Nanobody mutations against the Cardiobacterium DUF4878 domain-containing protein

Target, the DUF4878 domain-containing protein from Cardiobacterium: MKKLLLTFTAILASIAHAADSPKETAQTFFHELFAGDADKAAELIYLSPEVIQESAQQGIDEAMLKSQIIELITMRREQAVKEGSIPTAEVGDITYTSSDKTAAKVAITLKKPKSGKSGGESDTLDLIKTDKGWKINLQ

Starting nanobody, numbered sequentially along the chain: QVQLQESGGGLVQPGGSLRLSCAASGSIFSLSEMGWYRQAPGKQRELVAAILSAWIFTYADSVKGRFTISRDNAKNTVYLQMNSLKPEDTAVYYCTAFLPSIGKEYWGQGTQVTVSS

Co-folded model of the target and the binder:
């Protein structure tokens, strides 16, 4: 019984790690962003060395940057809930944008219930692979 | 020096269009919520639109369906496309960036938009 439970837990953890790809990272990001945990969404956002260094010169460390992102996500999600306008995202095809496959673009279709349109807004999401996995590159 | 610079304001007839631009001169703004506020004479400043990303944005009710905010990460620039302009849209428009975790607000100098026949 305990060995089977530990094996099941290890399989779930392995499946989560095996799913660490640009497309699955984008899917996880939008799930956490709109319906999940703002902390987890913020953890998937890339903090470049340039942003970290410039922020530190202004007395803003990396933890404060993450807290800022969490607060902005939380505030905008609360507003979208109040307005009944939480979007859904469809994550499409990926294109690697670097030869070493550490940068990618993912096609995104965003649909809002109260946009007055049945169709979504199309865009691309930039991702970069770090030593901590794929991250959303807003920079 | 960290700065926000607006452009694109002017005089336009009712029903016309303008596109405002805001260039940011610091990389920290790529992770900030940027936006547009406006202030008409004798009135308080009000939010027009704000954007963190193409998927995290908001609009004031008075401009929904007429205005579109967008962001070009490569140029560190935020745009406000203003269509179907009305005389009540007349105001000074300010580009903004908010970093709430550090309690800082950044404001541009403002650009005048005048909608009149």
């Amino acid at each position: 019984m305990k060995k089977l439970l530990l094996t099941f837990t290890a399989i779930l953890a392995s499946i989560a790690h095996a799913a660490d790809s640009p497309k699955e990272t984008a899917q996880t990001f939008f799930h956490e962003l709109f319906a999940g945990d703002a902390d987890k969404a913020a953890e998937l956002i890339y903090l470049s060395p340039e942003v970290i260094q410039e922020s530190a010169q202004q007395g803003i460390d990396e933890a404060m940057l993450k807290s800022q992102i969490i607060e902005l996500i939380t505030m905008r999600r609360e507003q979208a809930v109040k307005e009944g306008s939480i979007p859904t995202a469809e994550v499409g095809d990926i294109t690697y944008t670097s030869s070493d496959k550490t940068a990618a673009k993912v096609a995104i279709t965003l649909k809002k219930p109260k946009s007055g349109k049945s169709g979504g807004e199309s865009d691309t999401l930039d991702l970069i692979k770090t030593d901590k996995g794929w991250k959303i590159n807003l920079q | 020096q960290v700065q926000l610079q607006e452009s694109g304001g002017g005089l336009v007839q009712p029903g016309g269009s303008l596109r405002l631009s805001c260039a940011a001169s610091g990389s920290i703004f790529s992770l900030s919520e940027m936006g547009w506020y406006r202030q008409a004479p004798g009135k308080q400043r009000e939010l027009v639109a704000a954007i963190l990303s193409a998927w995290i944005f908001t609009y004031a009710d008075s401009v929904k369906g007429r205005f579109t905010i967008s962001r070009d990460n490569a140029k560190n620039t935020v745009y406000l496309q203003m269509n179907s302009l009305k005389p009540e849209d007349t105001a000074v428009y300010y580009c903004t960036a908010f970093l709430p975790s550090i309690g800082k607000e950044y404001w541009g100098q403002g650009t005048q938009v005048t909608v009149s026949s």

All structures and binding outcomes described here were predicted by computation, and none was measured.

Step 1, Ile56Leu in CDR2, was predicted to boost binding over the starting design. Both side chains lay against target Leu33 and Arg76, so the differences arose elsewhere. Binder Leu52 gained contact with target Ile73 and binder Trp55 with target Phe34, while binder Leu31 lost a backbone hydrogen bond to target Gln68. Moving the side-chain branch may have let the loop settle better against these hydrophobic helical residues. Leu56 was carried forward.

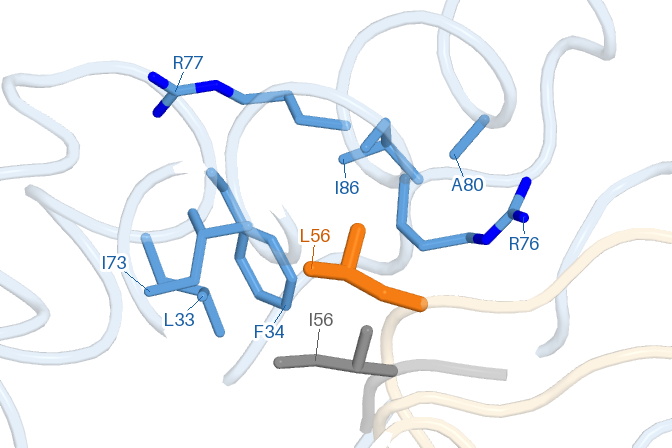
Ile56Leu near target Leu33, Phe34 and Arg76, with the old side chain in gray, the new one in orange and target residues in blue. These views use one predicted model apiece and draw its polar contacts as dashes; some don't hold up in repeat predictions, and the text doesn't count them.

Step 2, Leu31Ile/Thr58Val, scored about level with the best design so far and was not kept. In CDR1, residue 31 still met target Ile69 but exchanged target Leu138 for Leu65. In CDR2, valine lacked the hydroxyl of Thr58, and a hydrogen bond to target Gln79 gave way to packing against Gln79 and Arg76. These trades may have roughly cancelled.

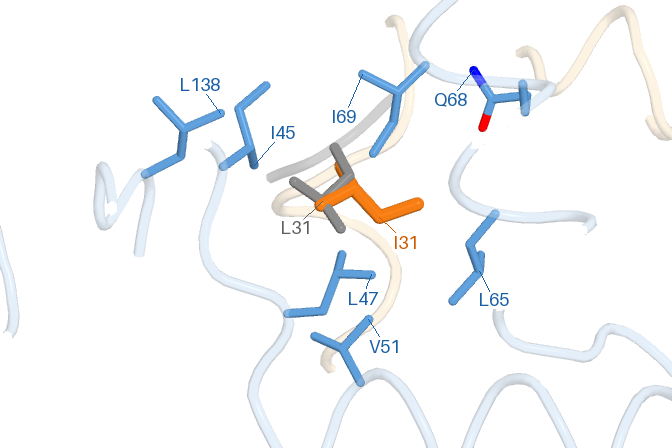
Leu31Ile with target Leu65, Ile69 and Leu138.

In step 3, Ser101Met in CDR3 was predicted to diminish binding. Serine had formed backbone and side-chain hydrogen bonds with target Gln68. Methionine spread across target Ser67, Gln68 and Glu71 without those bonds, probably a poor exchange on such a polar stretch of helix. Ser101 stayed.

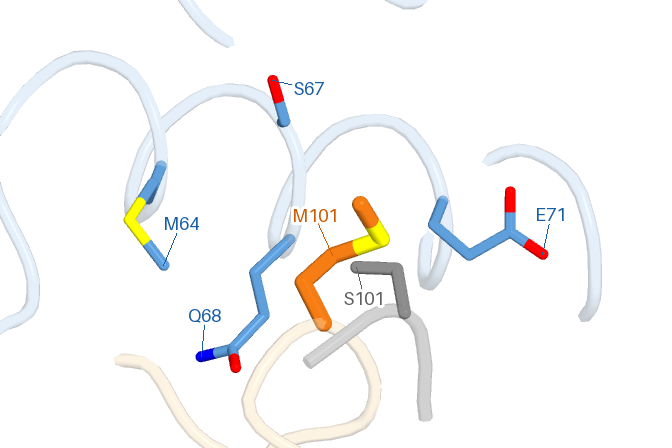
Ser101Met beside target Ser67, Gln68 and Glu71.

Step 4 combined Ser53Asp/Thr58Val/Leu99Asn and scored far below the best design so far. Beforehand, binder Ser53 had no consistent partner, Thr58 hydrogen-bonded to target Gln79, and Leu99 in CDR3 rested against target Gln68. The variant could not be placed reliably on the target, leaving no new contacts to interpret, and it was discarded.

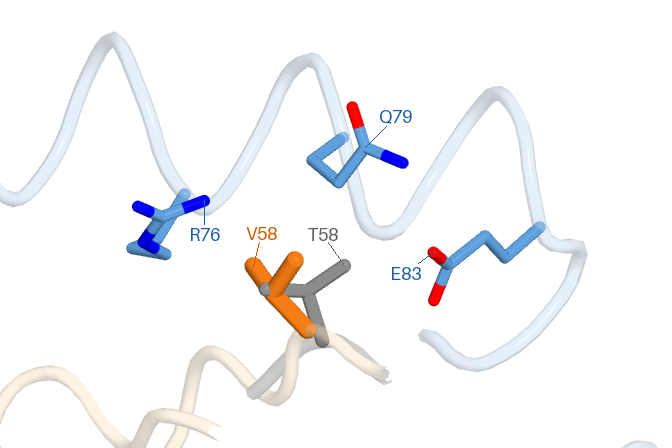
Thr58Val near target Arg76, Gln79 and Glu83, with the variant superimposed on the earlier design's pose.

Phe57Ile in CDR2, step 5, was predicted to diminish binding and was dropped. Neither side chain held a persistent contact with the target, so the contacts did not explain the loss.

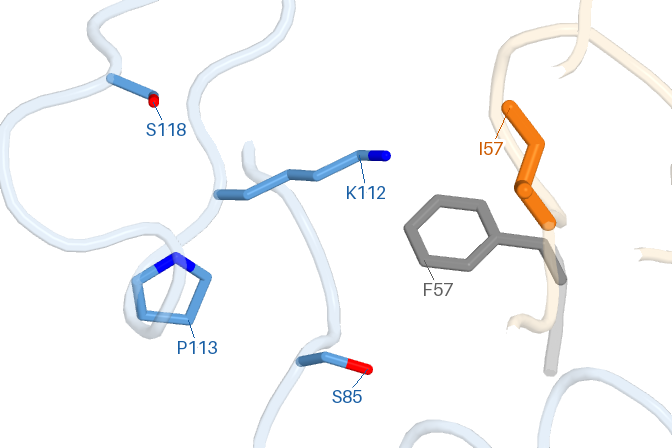
Phe57Ile with target Ser85, Lys112 and Pro113.

Step 6, Ser32Thr/Tyr59Gln, left predicted binding essentially unchanged. Binder residue 32 only grazed target Leu72 in either form, and residue 59 had no regular partner. Elsewhere, binder Val2 picked up target Gln58, while binder Ile28 let go of target Glu54 and binder Trp55 lost target Phe29. Neither mutation was retained.

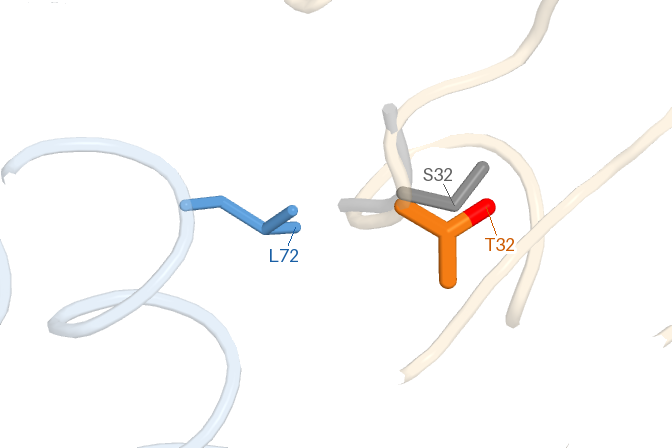
Ser32Thr next to target Leu72.

With Trp55Arg/Ile102Thr, step 7 scored far below the best design so far. Trp55 in CDR2 had nestled among target Phe29, Phe30, Leu33, Phe34, Leu110 and Leu125. The nanobody now docked differently, with Arg55 forming a salt bridge to target Asp126 and leaning on target Leu138. In CDR3, Thr102 lost the contacts that isoleucine had made with target Ile60 and Met64. A charged side chain probably suited the hydrophobic cluster poorly, though either mutation could have contributed. Both were rejected.

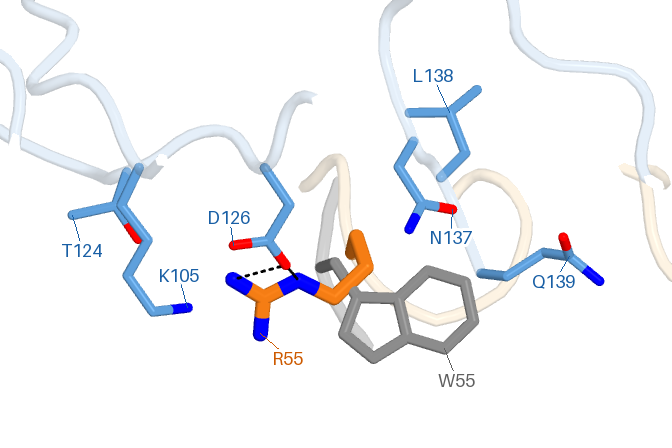
Trp55Arg near target Asp126 and Leu138, with the old binder overlaid on the new pose.

Step 8, Ala54Gln/Trp55Arg/Ile102Thr, scored below the best design so far. The pose shifted, and binder residue 54 went from brushing target Asp123 to brushing Leu138. Arg55 again paired with target Asp126, this time close to the like charge of target Lys105, and Thr102 again found no lasting partner. The salt bridge apparently could not replace the lost hydrophobic packing, and the set was dropped.

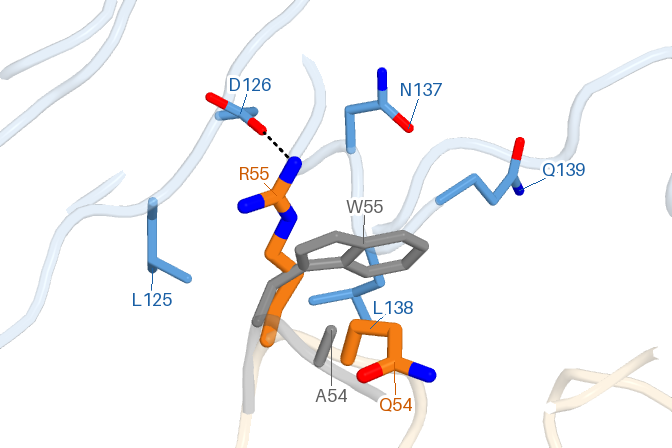
Trp55Arg and Ala54Gln near target Leu125, Asp126 and Leu138, with the old binder overlaid on the new pose.

In step 9, Thr58Asp made little difference to predicted binding. Aspartate preserved the hydrogen bond to target Gln79 and added a salt bridge to target Arg76, but it also sat near target Glu83. Attraction and repulsion along the same helix may have offset each other. Threonine stayed.

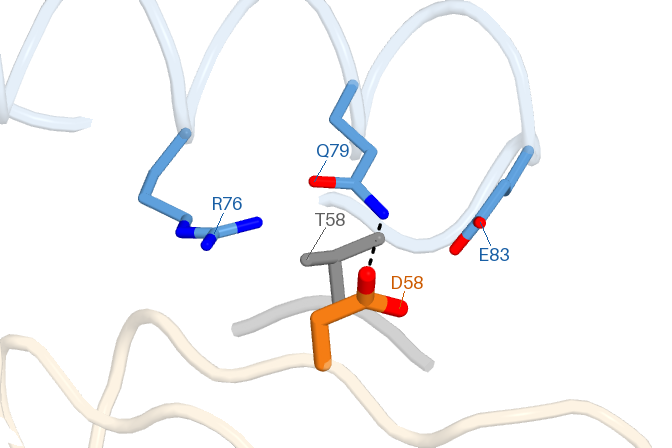
Thr58Asp among target Arg76, Gln79 and Glu83.

Step 10, Phe57Asn, scored on a par with the best design so far and was not adopted. Asparagine made a hydrogen bond to target Lys112 where phenylalanine had lacked a stable contact. Such a bond competes with water and may have been worth little, though it could explain why asparagine was tolerated where isoleucine had not been.

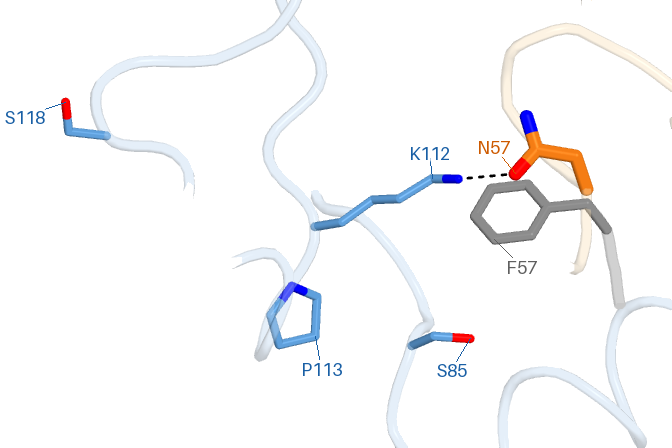
Phe57Asn with target Ser85 and Lys112.

Step 11, Phe29Gly/Ser53Asp/Thr58Val, was predicted to boost binding greatly. Binder residues 29 and 53 had lacked regular partners; now Gly29 in CDR1 skimmed target Val51, Leu138 and Gln139, and Asp53 lightly met Leu138. Val58 replaced the threonine hydrogen bond with packing along target Arg76, Gln79, Ala80 and Glu83.

The nanobody also shifted. Its Ser27 and Ile28 gave up hydrogen bonds to target Glu54, while the backbones of its Phe57 and Tyr59 bonded to target Ser85 and Glu83, respectively, and framework Lys64 came to rest against that glutamate. A grip through CDR1 seemed to have been traded for a closer fit of CDR2. This step alone could not divide the credit, and all three mutations were carried forward.

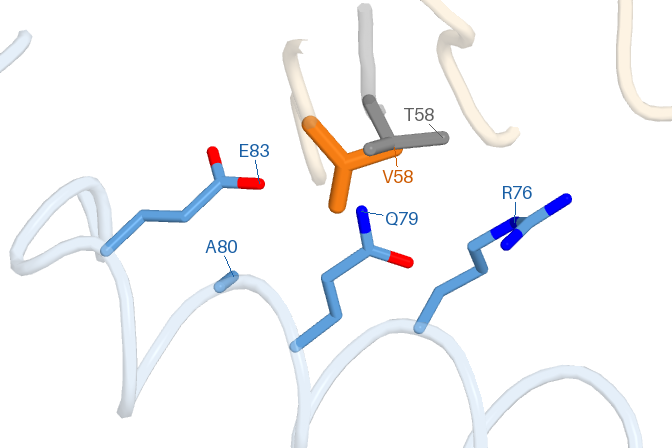
Thr58Val alongside target Arg76, Gln79, Ala80 and Glu83.

The reversion Gly29Phe, step 12, scored far below the best design so far. The restored phenylalanine made no sustained target contact, yet the pose shifted: the CDR1 hydrogen bonds to target Glu54 returned, the CDR2 backbone bonds to target Ser85 and Glu83 vanished, and binder Val58 left target Ala80. This isolated Gly29 as important, perhaps because its small size or flexibility permitted the closer CDR2 fit, and it was kept. The variant also differed from that of step 4 only in retaining Leu99, which suggested that Leu99Asn had contributed to the unreliable docking there.

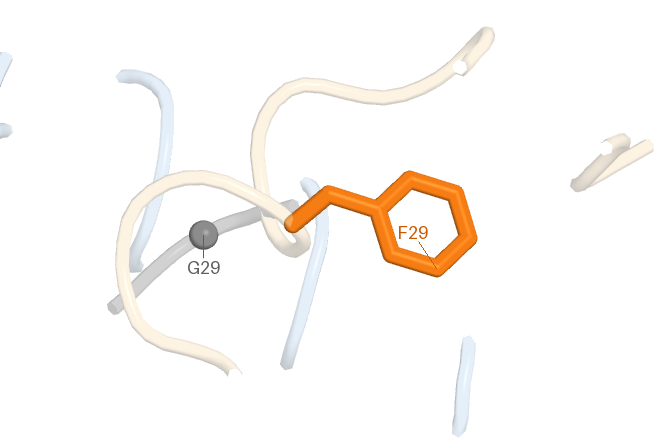
Gly29Phe with the old binder overlaid on the new pose and no target residue near enough to draw.

Step 13, Leu56Ile/Pro100Ile, was predicted to diminish binding sharply. Binder residue 56 kept target Leu33, Phe34 and Arg76 but lost Arg77. Ile100 in CDR3 added target Gln68 and Leu72 to proline's contact with Ile69, yet binder Phe98 lost target Leu72 and binder Ser101 lost target Leu65. Proline's rigidity may have held its neighbors in place, but the two mutations were not separated. Neither was kept.

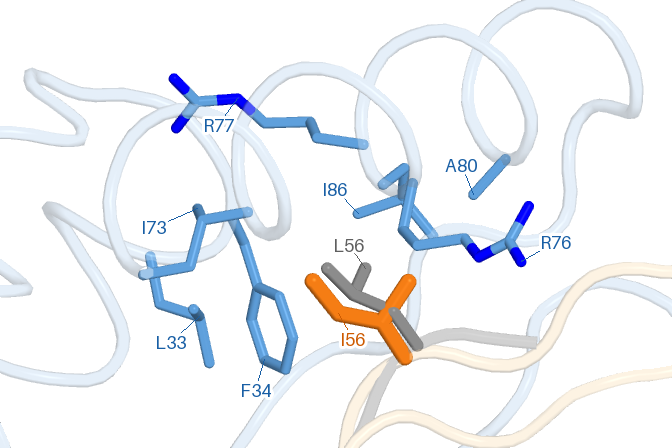
Leu56Ile with target Leu33, Phe34, Arg76 and Arg77.

Leu31Met/Phe98Met, step 14, scored below the best design so far. Met31 kept target Ile69 and reached Ile45 and Ile73 in place of Leu138. Met98 in CDR3 scarcely reached target Leu72, against which the phenylalanine ring had rested. Binder Trp55 gained target Leu125, while binder Ser101 again lost target Leu65. Looser CDR3 packing was a plausible cause, although Met31 could not be cleared, and the pair was set aside.

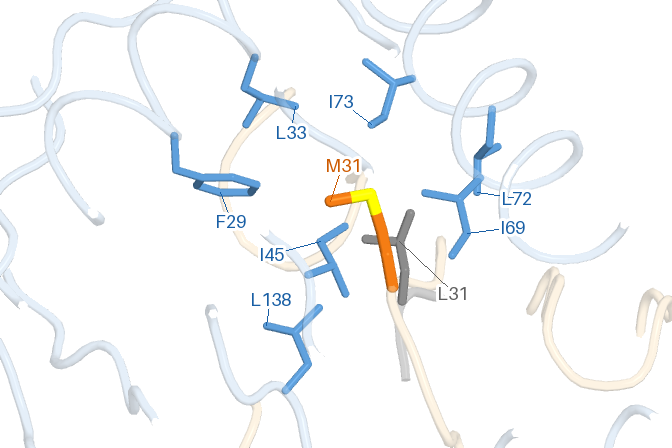
Leu31Met among target Ile45, Ile69, Ile73 and Leu138.

In step 15, Ala54Lys/Phe57Ile was predicted to boost binding. Alanine had only grazed target Leu110, whereas the longer, positively charged lysine formed a salt bridge with Asp123 on a target strand. Ile57 lost the ring's packing against target Pro87 and Lys112 but kept the backbone hydrogen bond to Ser85, and binder Leu31 gained target Ile73. The salt bridge was a plausible source of the gain, but Lys54 was never tested alone, and the loss from Phe57Ile in step 5 belonged to an earlier pose. Both mutations were carried forward.

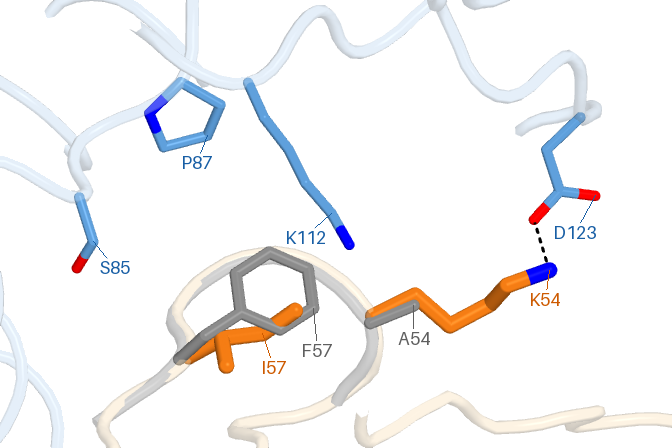
Phe57Ile and Ala54Lys with target Ser85, Pro87, Lys112 and Asp123.

Step 16, Glu33Asn/Leu56Ile, scored about the same as the best design so far and was not retained. Asn33 in CDR1 stayed against target Leu72 but lost glutamate's salt bridge to target Arg76. Ile56 kept target Leu33 and exchanged Phe34, Arg76 and Arg77 for Leu72 and Ile73. The nanobody adopted a different pose, which may have compensated, so the tie did not establish that either original side chain was dispensable in the previous one.

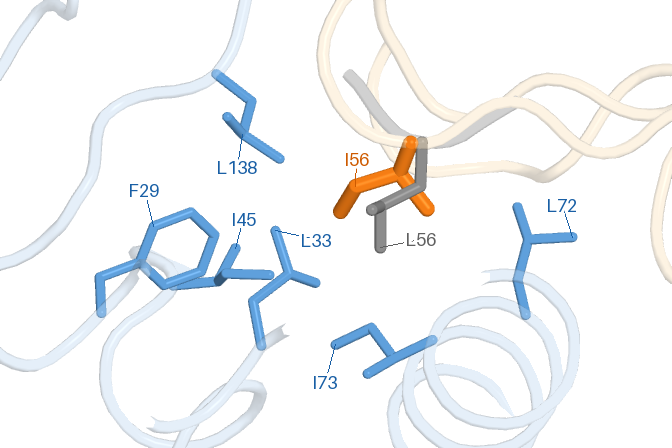
Leu56Ile near target Leu33, Leu72 and Ile73, with the old binder overlaid on the new pose.

Step 17, Ser30Phe/Val58Lys, was predicted to diminish binding. Ser30 in CDR1 had made only glancing contact, whereas phenylalanine lay against target Ile45, Leu47, Val51, Ile69 and Gln139. Lys58 kept target Gln79 and formed a salt bridge with Glu83, but gave up valine's packing with Arg76 and Ala80. Binder Leu31 also lost target Ile73, and binder Glu33 and Phe98 both lost target Leu72. The new contacts seemed to cost more valuable ones, and both mutations were rejected.

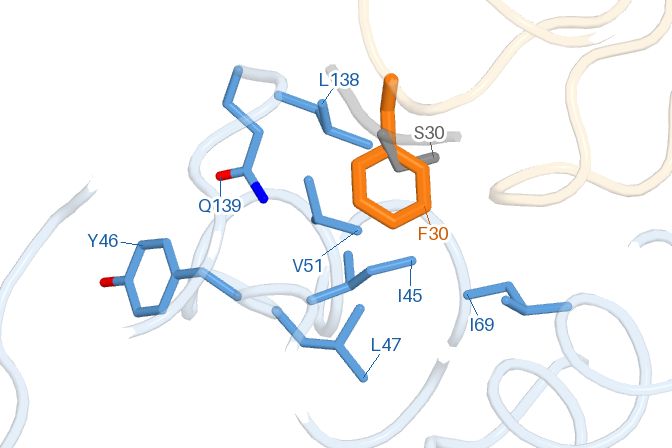
Ser30Phe among target Ile45, Leu47, Val51, Ile69 and Gln139.

The best design overall came from step 15 and carried Phe29Gly/Ser53Asp/Ala54Lys/Ile56Leu/Phe57Ile/Thr58Val. It scored far above the starting nanobody, and its interface was predicted with confidence.

Final sequence: QVQLQESGGGLVQPGGSLRLSCAASGSIGSLSEMGWYRQAPGKQRELVAAILDKWLIVYADSVKGRFTISRDNAKNTVYLQMNSLKPEDTAVYYCTAFLPSIGKEYWGQGTQVTVSS

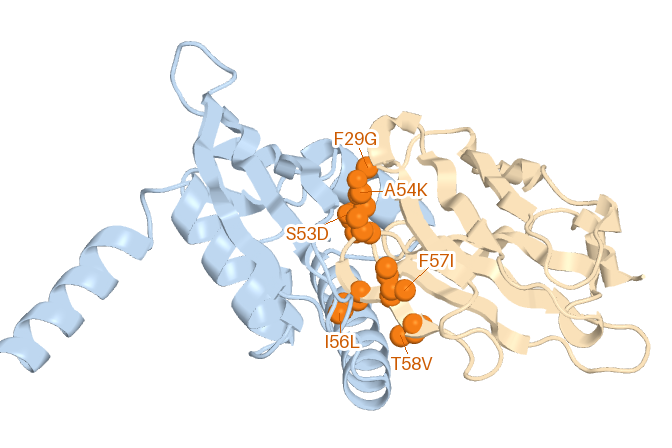
The whole final complex, with the target in pale blue, the binder in pale orange and side chains that differ from the start as orange spheres.

The predictions favored a binder that covered the target's hydrophobic helical surface with nonpolar side chains. A large aromatic residue, binder Trp55, met target Phe29, Phe30, Leu33, Phe34 and Leu138. Beside it, binder Leu56 spanned target Leu33, Phe34, Arg76 and Arg77, while binder Leu31 and Leu52 together covered target Ile45, Ile69, Leu72 and Ile73. CDR3 contributed Phe98 and Pro100 around target Leu72, along with a small hydrogen-bonding serine at 101. The favored pose depended on glycine at binder position 29, and included a compact Val58 against the target helix and CDR2 backbone hydrogen bonds to target Glu83 and Ser85. Binder Lys54 and Glu33 complemented the charges of target Asp123 and Arg76, respectively, although neither salt bridge was tested in isolation.

The predictions disfavored phenylalanine at binder position 29 and, in the earlier pose, methionine at 101. They also went against combinations that put charged or polar residues in place of Trp55, Leu99 or Ile102, replaced Phe98 or Pro100, or paired a bulky Phe30 with Lys58. Extra packing or a new salt bridge was generally not favored when it came at the expense of the existing hydrophobic fit.